# Mutations at the interface of a minibinder with a molybdopterin synthase catalytic subunit

The target was the catalytic subunit of molybdopterin synthase from Planctomycetota, an enzyme of molybdenum cofactor biosynthesis. Its binding site comprised an exposed β-strand edge, an adjacent helix and nearby loops.

Target sequence: MNINVQIIDGPLPREPIALLAGGAGAVVDFEGIVRPDEGGRGIEGLHYQTYDPMAKMSLRKLAEQACERFGLISLSVEHSRGHVPTGQCSFRLRIAAAHRKEALAAMDWFIDVMKRDVPIWKQPVFTDQAETTTR

Starting design, a 77-residue minibinder: QEFETEIFDDGDISKEELEELFEILQQILKKNDDDDQRLIAIFKPGDDDDDDDESVVLLKFEFSNGKLKLYVEKLKN

Computed backbone of the complex, before any changes:
């Protein structure tokens, strides 16, 4: 059972698409990408705060629970800390399983519990504030 | 409210499989409604015992600007 958990300063680097290997019948990659707006206002990015080391420990505990609960072959989760510009990746979850049903179910479950329980918060950085600092 | 949905399907995935996948993908989307999203899945279709047939299904899910795009195609390995 392979588990990788990383909290990375700044945006997550691009990664190649995973291929089926090691007895996996399914691999699912999910990426969260910072959108260019928040509630109709333009943003230049998001600032992520993590409560460390608890954030990484919580992600690892959740990854272990997911692998056990869904019988996964592997799970890799990466989350940004600090500033992530628009259009860049702040969250990546890669799951390998024997079949697509387990992989997708685990992904759905992981994201739900992570957003509820893992101490990571985000705040938008609005472009109109950066553009209009003079009066 | 409702997402604009575009589905590209080359005809190799069953309607039941597509509906199951779409339901799960929509649940994932709702959890990340404040982000743009990309999902790529590569999996063996239906039967997983075709040992000489290296065909796999590639599914790409993209959500941005209130639009959902779903691409499904069969690949030969």
């Amino acid at each position: 059972m392979n588990i990788n958990v990383q909290i990375i300063d700044g945006p997550l680097p691009r990664e190649p698409i995973a291929l089926l290997a090691g007895g996996a019948g399914a691999v699912v990659d999910f990426e969260g990408i910072v959108r260019p707006d928040e509630g109709g206002r333009g943003i230049e990015g998001l600032h992520y705060q993590t409560y460390d080391p608890m954030a990484k420990m919580s992600l690892r505990k959740l990854a272990e629970q997911a692998c056990e609960r869904f019988g996964l072959i592997s799970l890799s989760v990466e989350h940004s800390r600090g500033h992530v510009p628009t259009g860049q990746c702040s969250f990546r979850l890669r799951i390998a399983a024997a079949h697509r049903k387990e992989a997708l179910a685990a992904m759905d479950w992981f994201i739900d519990v992570m957003k509820r329980d893992v101490p990571i918060w985000k705040q938008p950085v609005f472009t109109d504030q950066a553009e209009t600092t003079t009066r | 409210q409702e997402f604009e949905t575009e589905i590209f399907d080359d005809g190799d995935i069953s309607k039941e499989e597509l509906e199951e996948l779409f339901e799960i993908l929509q649940q994932i989307l709702k959890k990340n409604d404040d982000d743009d999203q990309r999902l790529i899945a590569i999996f063996k279709p239906g039967d997983d015992d075709d040992d000489d047939d290296e065909s796999v299904v590639l599914l790409k899910f993209e959500f941005s600007n209130g639009k959902l795009k779903l691409y499904v195609e069969k690949l030969k390995n």

Every structure and outcome described here was computed, and none was measured.

In the starting model, binder strand 2 paired with the target backbone from G25 to I33. Binder helix 1 lay along the target helix bearing R100, L104 and D108, and an acidic loop connected the two binder elements. Each candidate was made from the baseline, the best design so far, and compared with it.

## Helix 1 and the connecting loop

The mutation I28Y, in helix 1, was predicted to impair binding. Isoleucine had rested against target F30 and D108, whereas tyrosine met M107 and D108 and left F30. Binder L39 and A41 also lost contact with target V28, suggesting that the larger ring disturbed the surrounding hydrophobic packing.

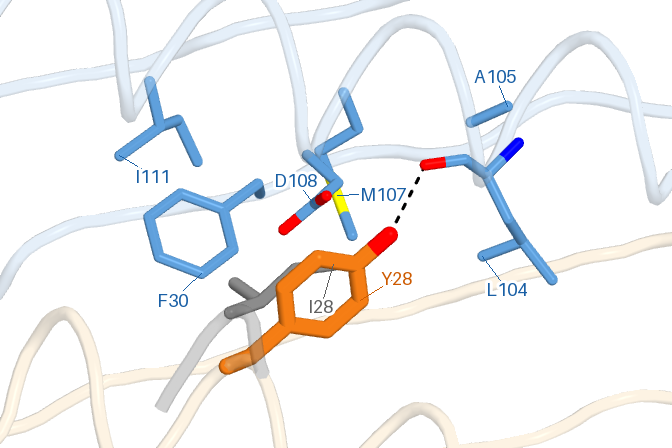
I28Y beside target F30, M107 and D108, with the old side chain in gray, the new one in orange and target residues in blue. Each close-up shows one of several predicted models, with close polar atoms joined by dashes; the text follows the consensus of the predictions, so the two can differ.

With D35Q, in the connecting loop, predicted affinity increased. Aspartate had formed a salt bridge with target K122 and a backbone hydrogen bond to target R35. Glutamine instead lay against target G32 and hydrogen-bonded to Y48 and S90, so its longer, neutral side chain probably suited these hydroxyl groups better. D35Q entered the baseline.

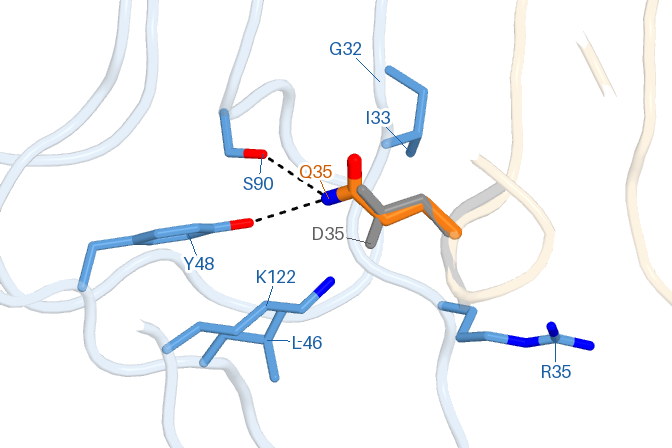
D35Q with target G32, R35, Y48, S90 and K122.

## Strand 2 and the loop beyond it

R38E, in strand 2, left predicted affinity essentially unchanged and was not retained. Glutamate kept the backbone pairing with target E31, but gave up arginine's contact with target I33 and replaced the E31 salt bridge with a close approach of like charges. The arginine's side-chain interactions thus appeared dispensable.

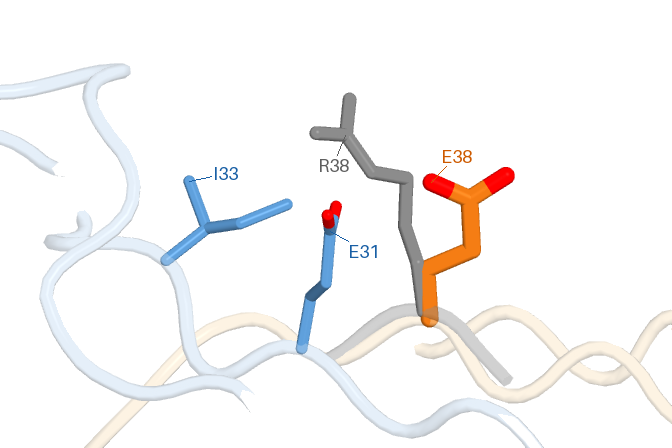
R38E beside target E31 and I33.

At the same position, R38W gave a much poorer predicted binder. Tryptophan likewise kept the backbone pairing and lost the salt bridge and the I33 contact, while binder L21 gained contact with target R100. Because glutamate had tolerated the same losses, the contacts did not explain the result; the bulk of the indole ring was one possible cause.

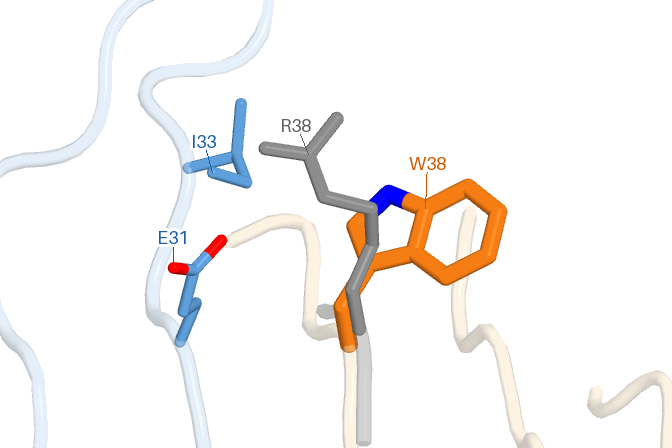
R38W beside target E31 and I33.

The loop mutation D47E was computed to be neutral and was not kept. Neither acidic side chain made a lasting contact with the target.

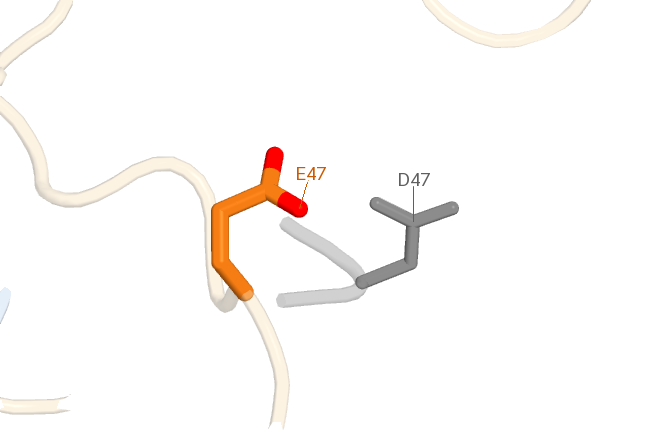
D47E, with the old binder overlaid on the new pose and no target residue near enough to be drawn.

I42K, in strand 2, made little difference to predicted binding, and I42 stayed. Both residues contacted target I17 and L20 and paired with the backbone of V27. The aliphatic part of lysine presumably stood in for isoleucine.

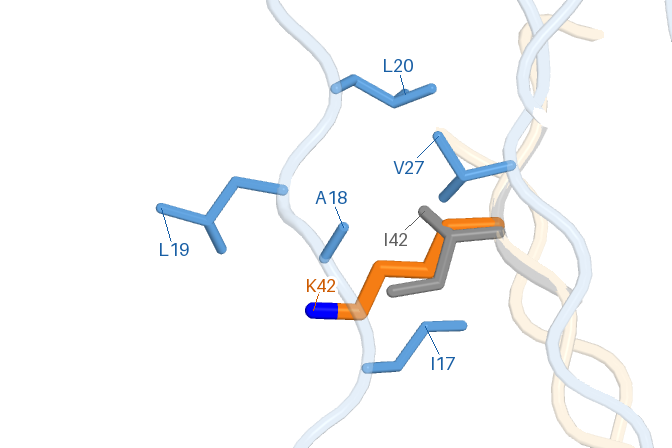
I42K with target I17, L20 and V27.

## The helix face and the flanking loops

The candidate I24R/N77Q, altered in helix 1 and at the C-terminus, was a poorer predicted binder. I24 had packed against target L104, but arginine only grazed K101, while Q77 gained a hydrogen bond to the backbone of target L20. Binder I28, K31 and Q35 lost their contacts with target F30, D112 and Y48, respectively. Replacing a hydrophobic contact with a charge was a plausible cause, although the mutations were not tested separately.

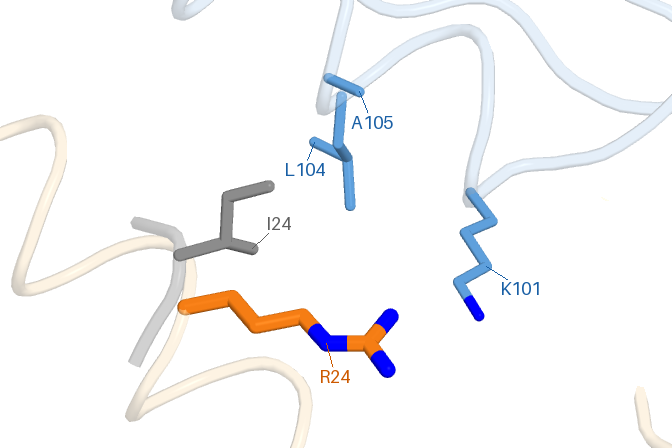
I24R with target K101, L104 and A105.

G46Q, in the loop after strand 2, was expected neither to help nor to hurt. Glycine had scarcely reached target R100, whereas glutamine lay against it and formed a hydrogen bond. The added interaction brought no evident benefit, and G46 remained.

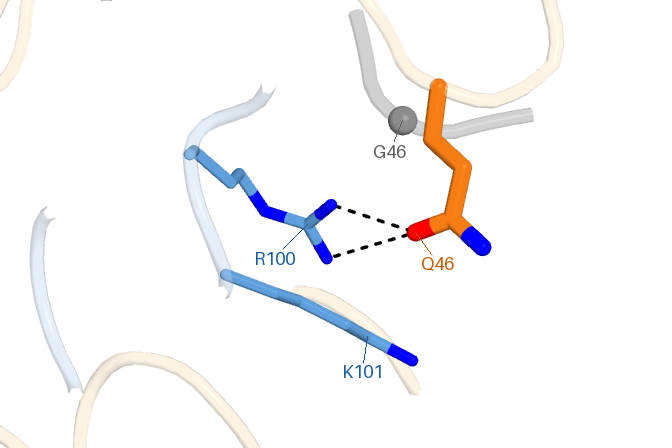
G46Q beside target R100 and K101.

Predicted affinity decreased with Q35R in the connecting loop. The arginine preserved the contacts with target G32 and S90, and added packing on target I33 and a backbone hydrogen bond to target R35. However, it lost the hydrogen bond to target Y48 and brought positive charge near K115, either of which may have outweighed the gains.

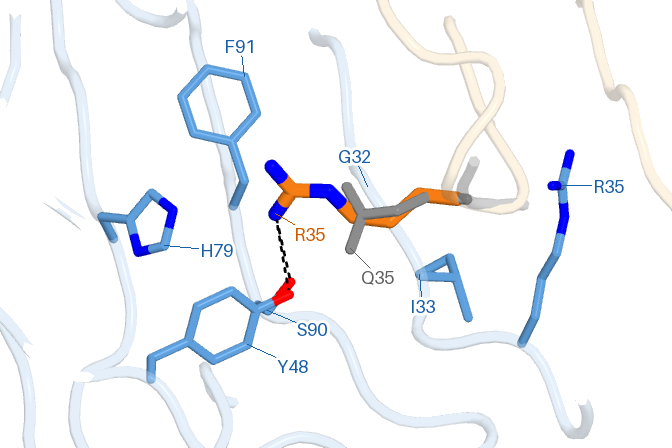
Binder Q35R with target G32, I33, R35, Y48 and S90.

## Side-chain packing along strand 2 and helix 1

I40T had no appreciable effect on predicted affinity and was not adopted. Threonine, β-branched like isoleucine and well suited to a strand, maintained both the contact with target I17 and the backbone pairing with D29. Binder R38 additionally settled against target E31.

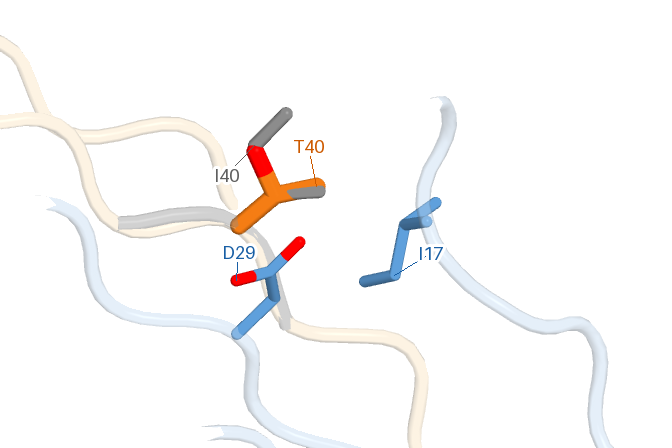
I40T beside target I17 and D29.

In helix 1, I28A was computed to be strongly unfavorable. The baseline isoleucine contacted target F30, M107 and D108, but alanine lost F30 and hardly reached the other two. Binder N32 and A41 also parted from target F30 and V28, respectively. Together with I28Y, this suggested that the site needed an intermediate-sized hydrophobic side chain able to fit against F30.

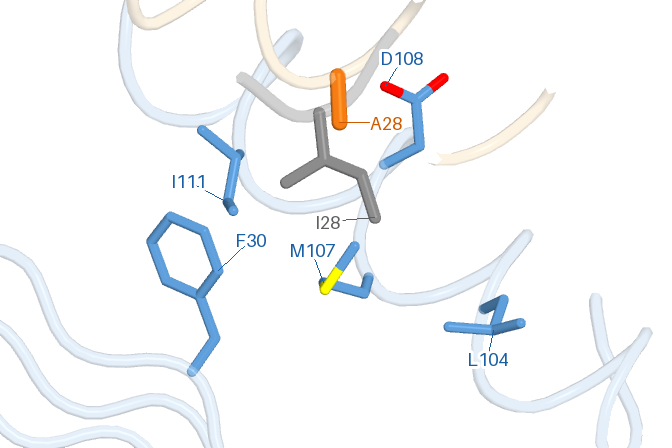
I28A with target F30, M107, D108 and I111.

I24L/F43E, spanning helix 1 and strand 2, was predicted to impair binding severely. In the baseline, I24 contacted target L104, and F43 lay against target A26 and R100. The candidate could not be placed reliably on the target, so its contacts were unknown. Exchanging an aromatic ring for a carboxylate was the more drastic change, but its effect was not isolated.

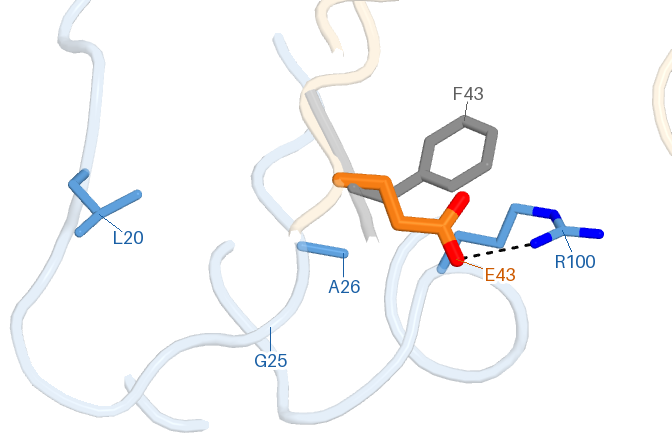
F43E in an uncertain pose, with target L20, G25, A26 and R100.

Predicted affinity fell sharply with N32Y/F43N, in the connecting loop and strand 2. Y32 kept contact with target F30 and spread over G32, F91 and K115, but lost asparagine's hydrogen bond to K115. N43 still touched target A26 and R100, though with a smaller, polar side chain. Binder Q35 and R38 lost their packing on target G32 and I33, respectively. Crowding of the loop, loss of the phenyl ring or both may have been responsible.

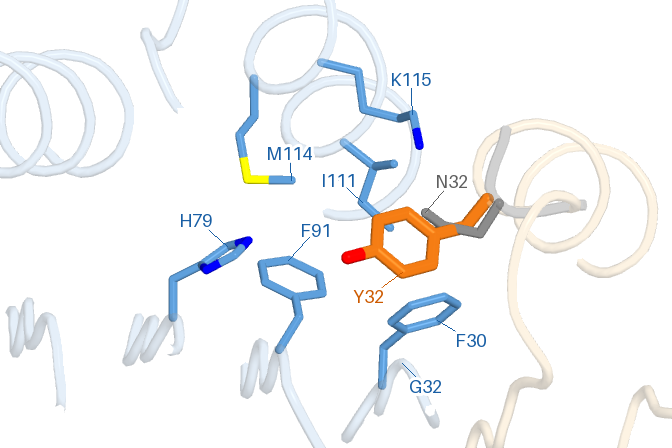
N32Y with target F30, G32, F91 and K115.

E17V, in helix 1, gave a predicted binder comparable to the baseline, which was kept. Valine still touched target R100 but could not form glutamate's salt bridge. Binder E20 formed one with R100 instead, which may have compensated.

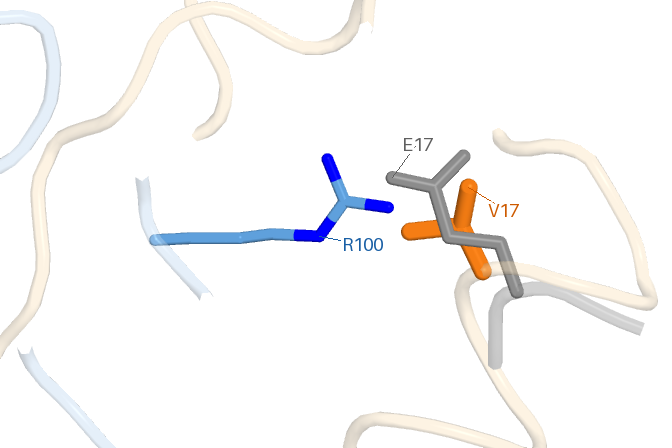
E17V beside target R100.

The double mutation L21I/V56P was predicted to improve binding. In helix 1, L21 had only brushed target R100 and L104, whereas isoleucine packed against both. In a binder loop, proline preserved valine's contact with target L20. Closer helix packing or a stiffer loop could have explained the gain, and neither mutation was tested alone. Both were carried forward alongside D35Q.

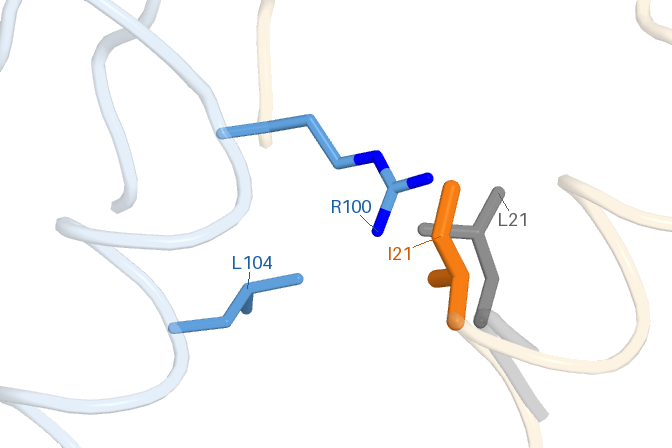
L21I beside target R100 and L104.

## The paired strands

L39K, in strand 2, was expected to hurt binding substantially. Leucine had contacted target V28 and F30; lysine kept F30 but shifted from V28 to M107. Binder N32 and A41 lost their contacts with target F30 and V28, respectively. New interactions elsewhere, including a salt bridge from binder D48 to target K101, did not offset the likely cost of placing a charge among hydrophobic residues.

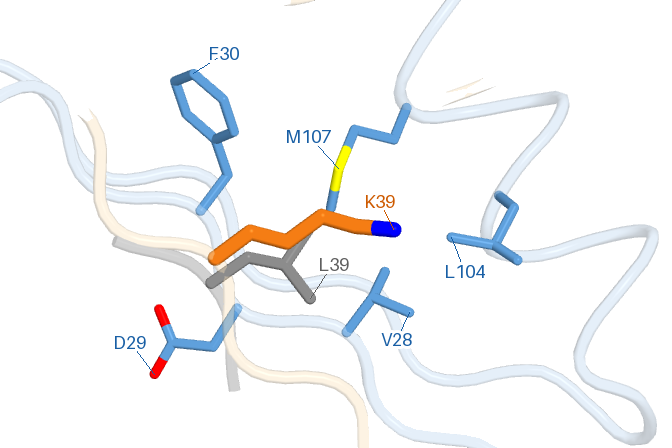
L39K with target V28, F30 and M107.

At the next position, I40M left predicted binding about the same, and isoleucine was retained. Methionine kept the contact with target I17 and the backbone pairing with D29, while binder D36 gained a salt bridge with target R35. As with threonine, the exact side chain seemed to matter little.

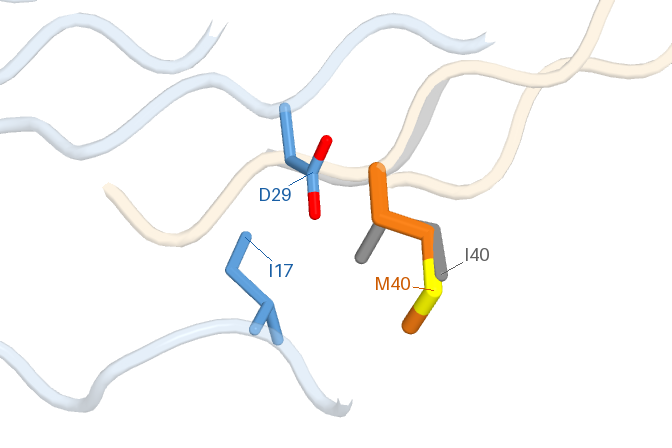
I40M beside target I17 and D29.

Q37V, near the start of strand 2, was computed to be favorable. Both residues contacted target F30, but valine offered the ring a nonpolar surface and has a high strand propensity, either of which may have helped. Nearby, binder D34 gained packing on target K122, and binder D36 formed a salt bridge with target R35. Q37V joined the baseline.

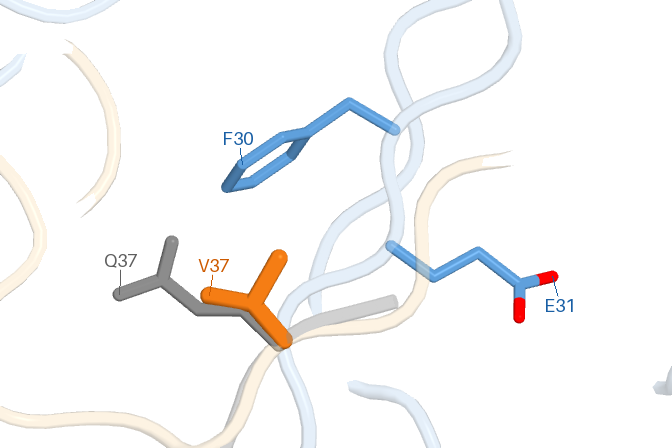
Q37V beside target F30 and E31.

With V37Q/A41L, both in strand 2, predicted affinity decreased. Q37 and L41 still contacted target F30 and V28, respectively. Binder K31 gained a backbone hydrogen bond to target K115, but K31, D34 and R38 lost their respective packing on target D108, K122 and E31. Reversing Q37V could have accounted for the decline, leaving the effect of A41L uncertain.

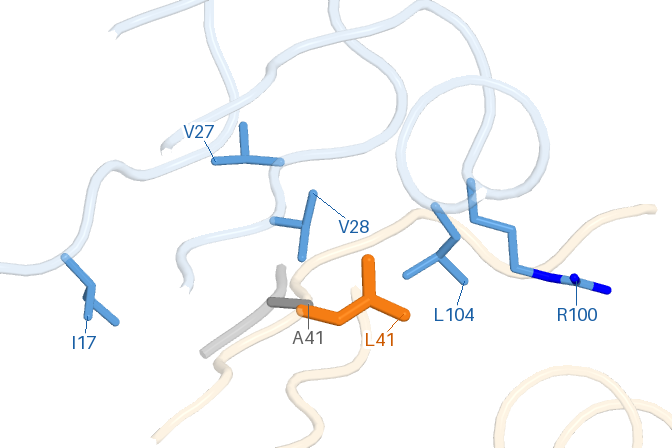
A41L with target V27, V28, R100 and L104.

## The interface as a whole

The best design carried L21I/D35Q/Q37V/V56P. It was a far better predicted binder than the starting design, and its interface was modelled with confidence.

Final sequence: QEFETEIFDDGDISKEELEEIFEILQQILKKNDDQDVRLIAIFKPGDDDDDDDESPVLLKFEFSNGKLKLYVEKLKN

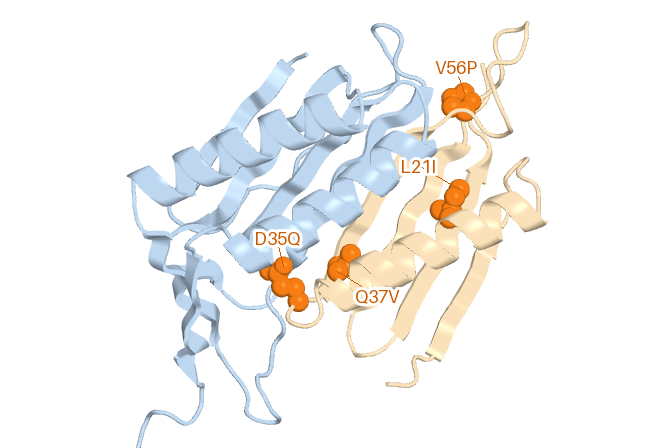
The final complex, with the target in pale blue, the binder in pale orange and side chains that differ from the start as orange spheres.

The predictions favored a binder strand whose residues 36, 38, 40, 42 and 44 paired with the backbone of target I33, E31, D29, V27 and G25. Side chains on this face were fairly permissive: glutamate at 38, threonine or methionine at 40 and lysine at 42 were tolerated, although tryptophan at 38 was not.

On the opposite face, the favored design placed nonpolar V37, L39, A41 and F43 against target F30, V28 and A26. Isoleucines at binder positions 21, 24 and 28 extended this surface to target L104 and M107. The evidence was most direct at 28, 37 and 39, because the other positions were changed only in pairs. In the connecting loop, neutral glutamine at 35, reaching target Y48 and S90, was preferred to aspartate or arginine.

The predictions disfavored a much smaller or larger residue at binder position 28, a positive charge at 39 and, less certainly, charged or polar replacements at 24 and 43. Added polar contacts at the rim offered little, and the better predicted binders preserved the close hydrophobic fit around target V28, F30 and L104.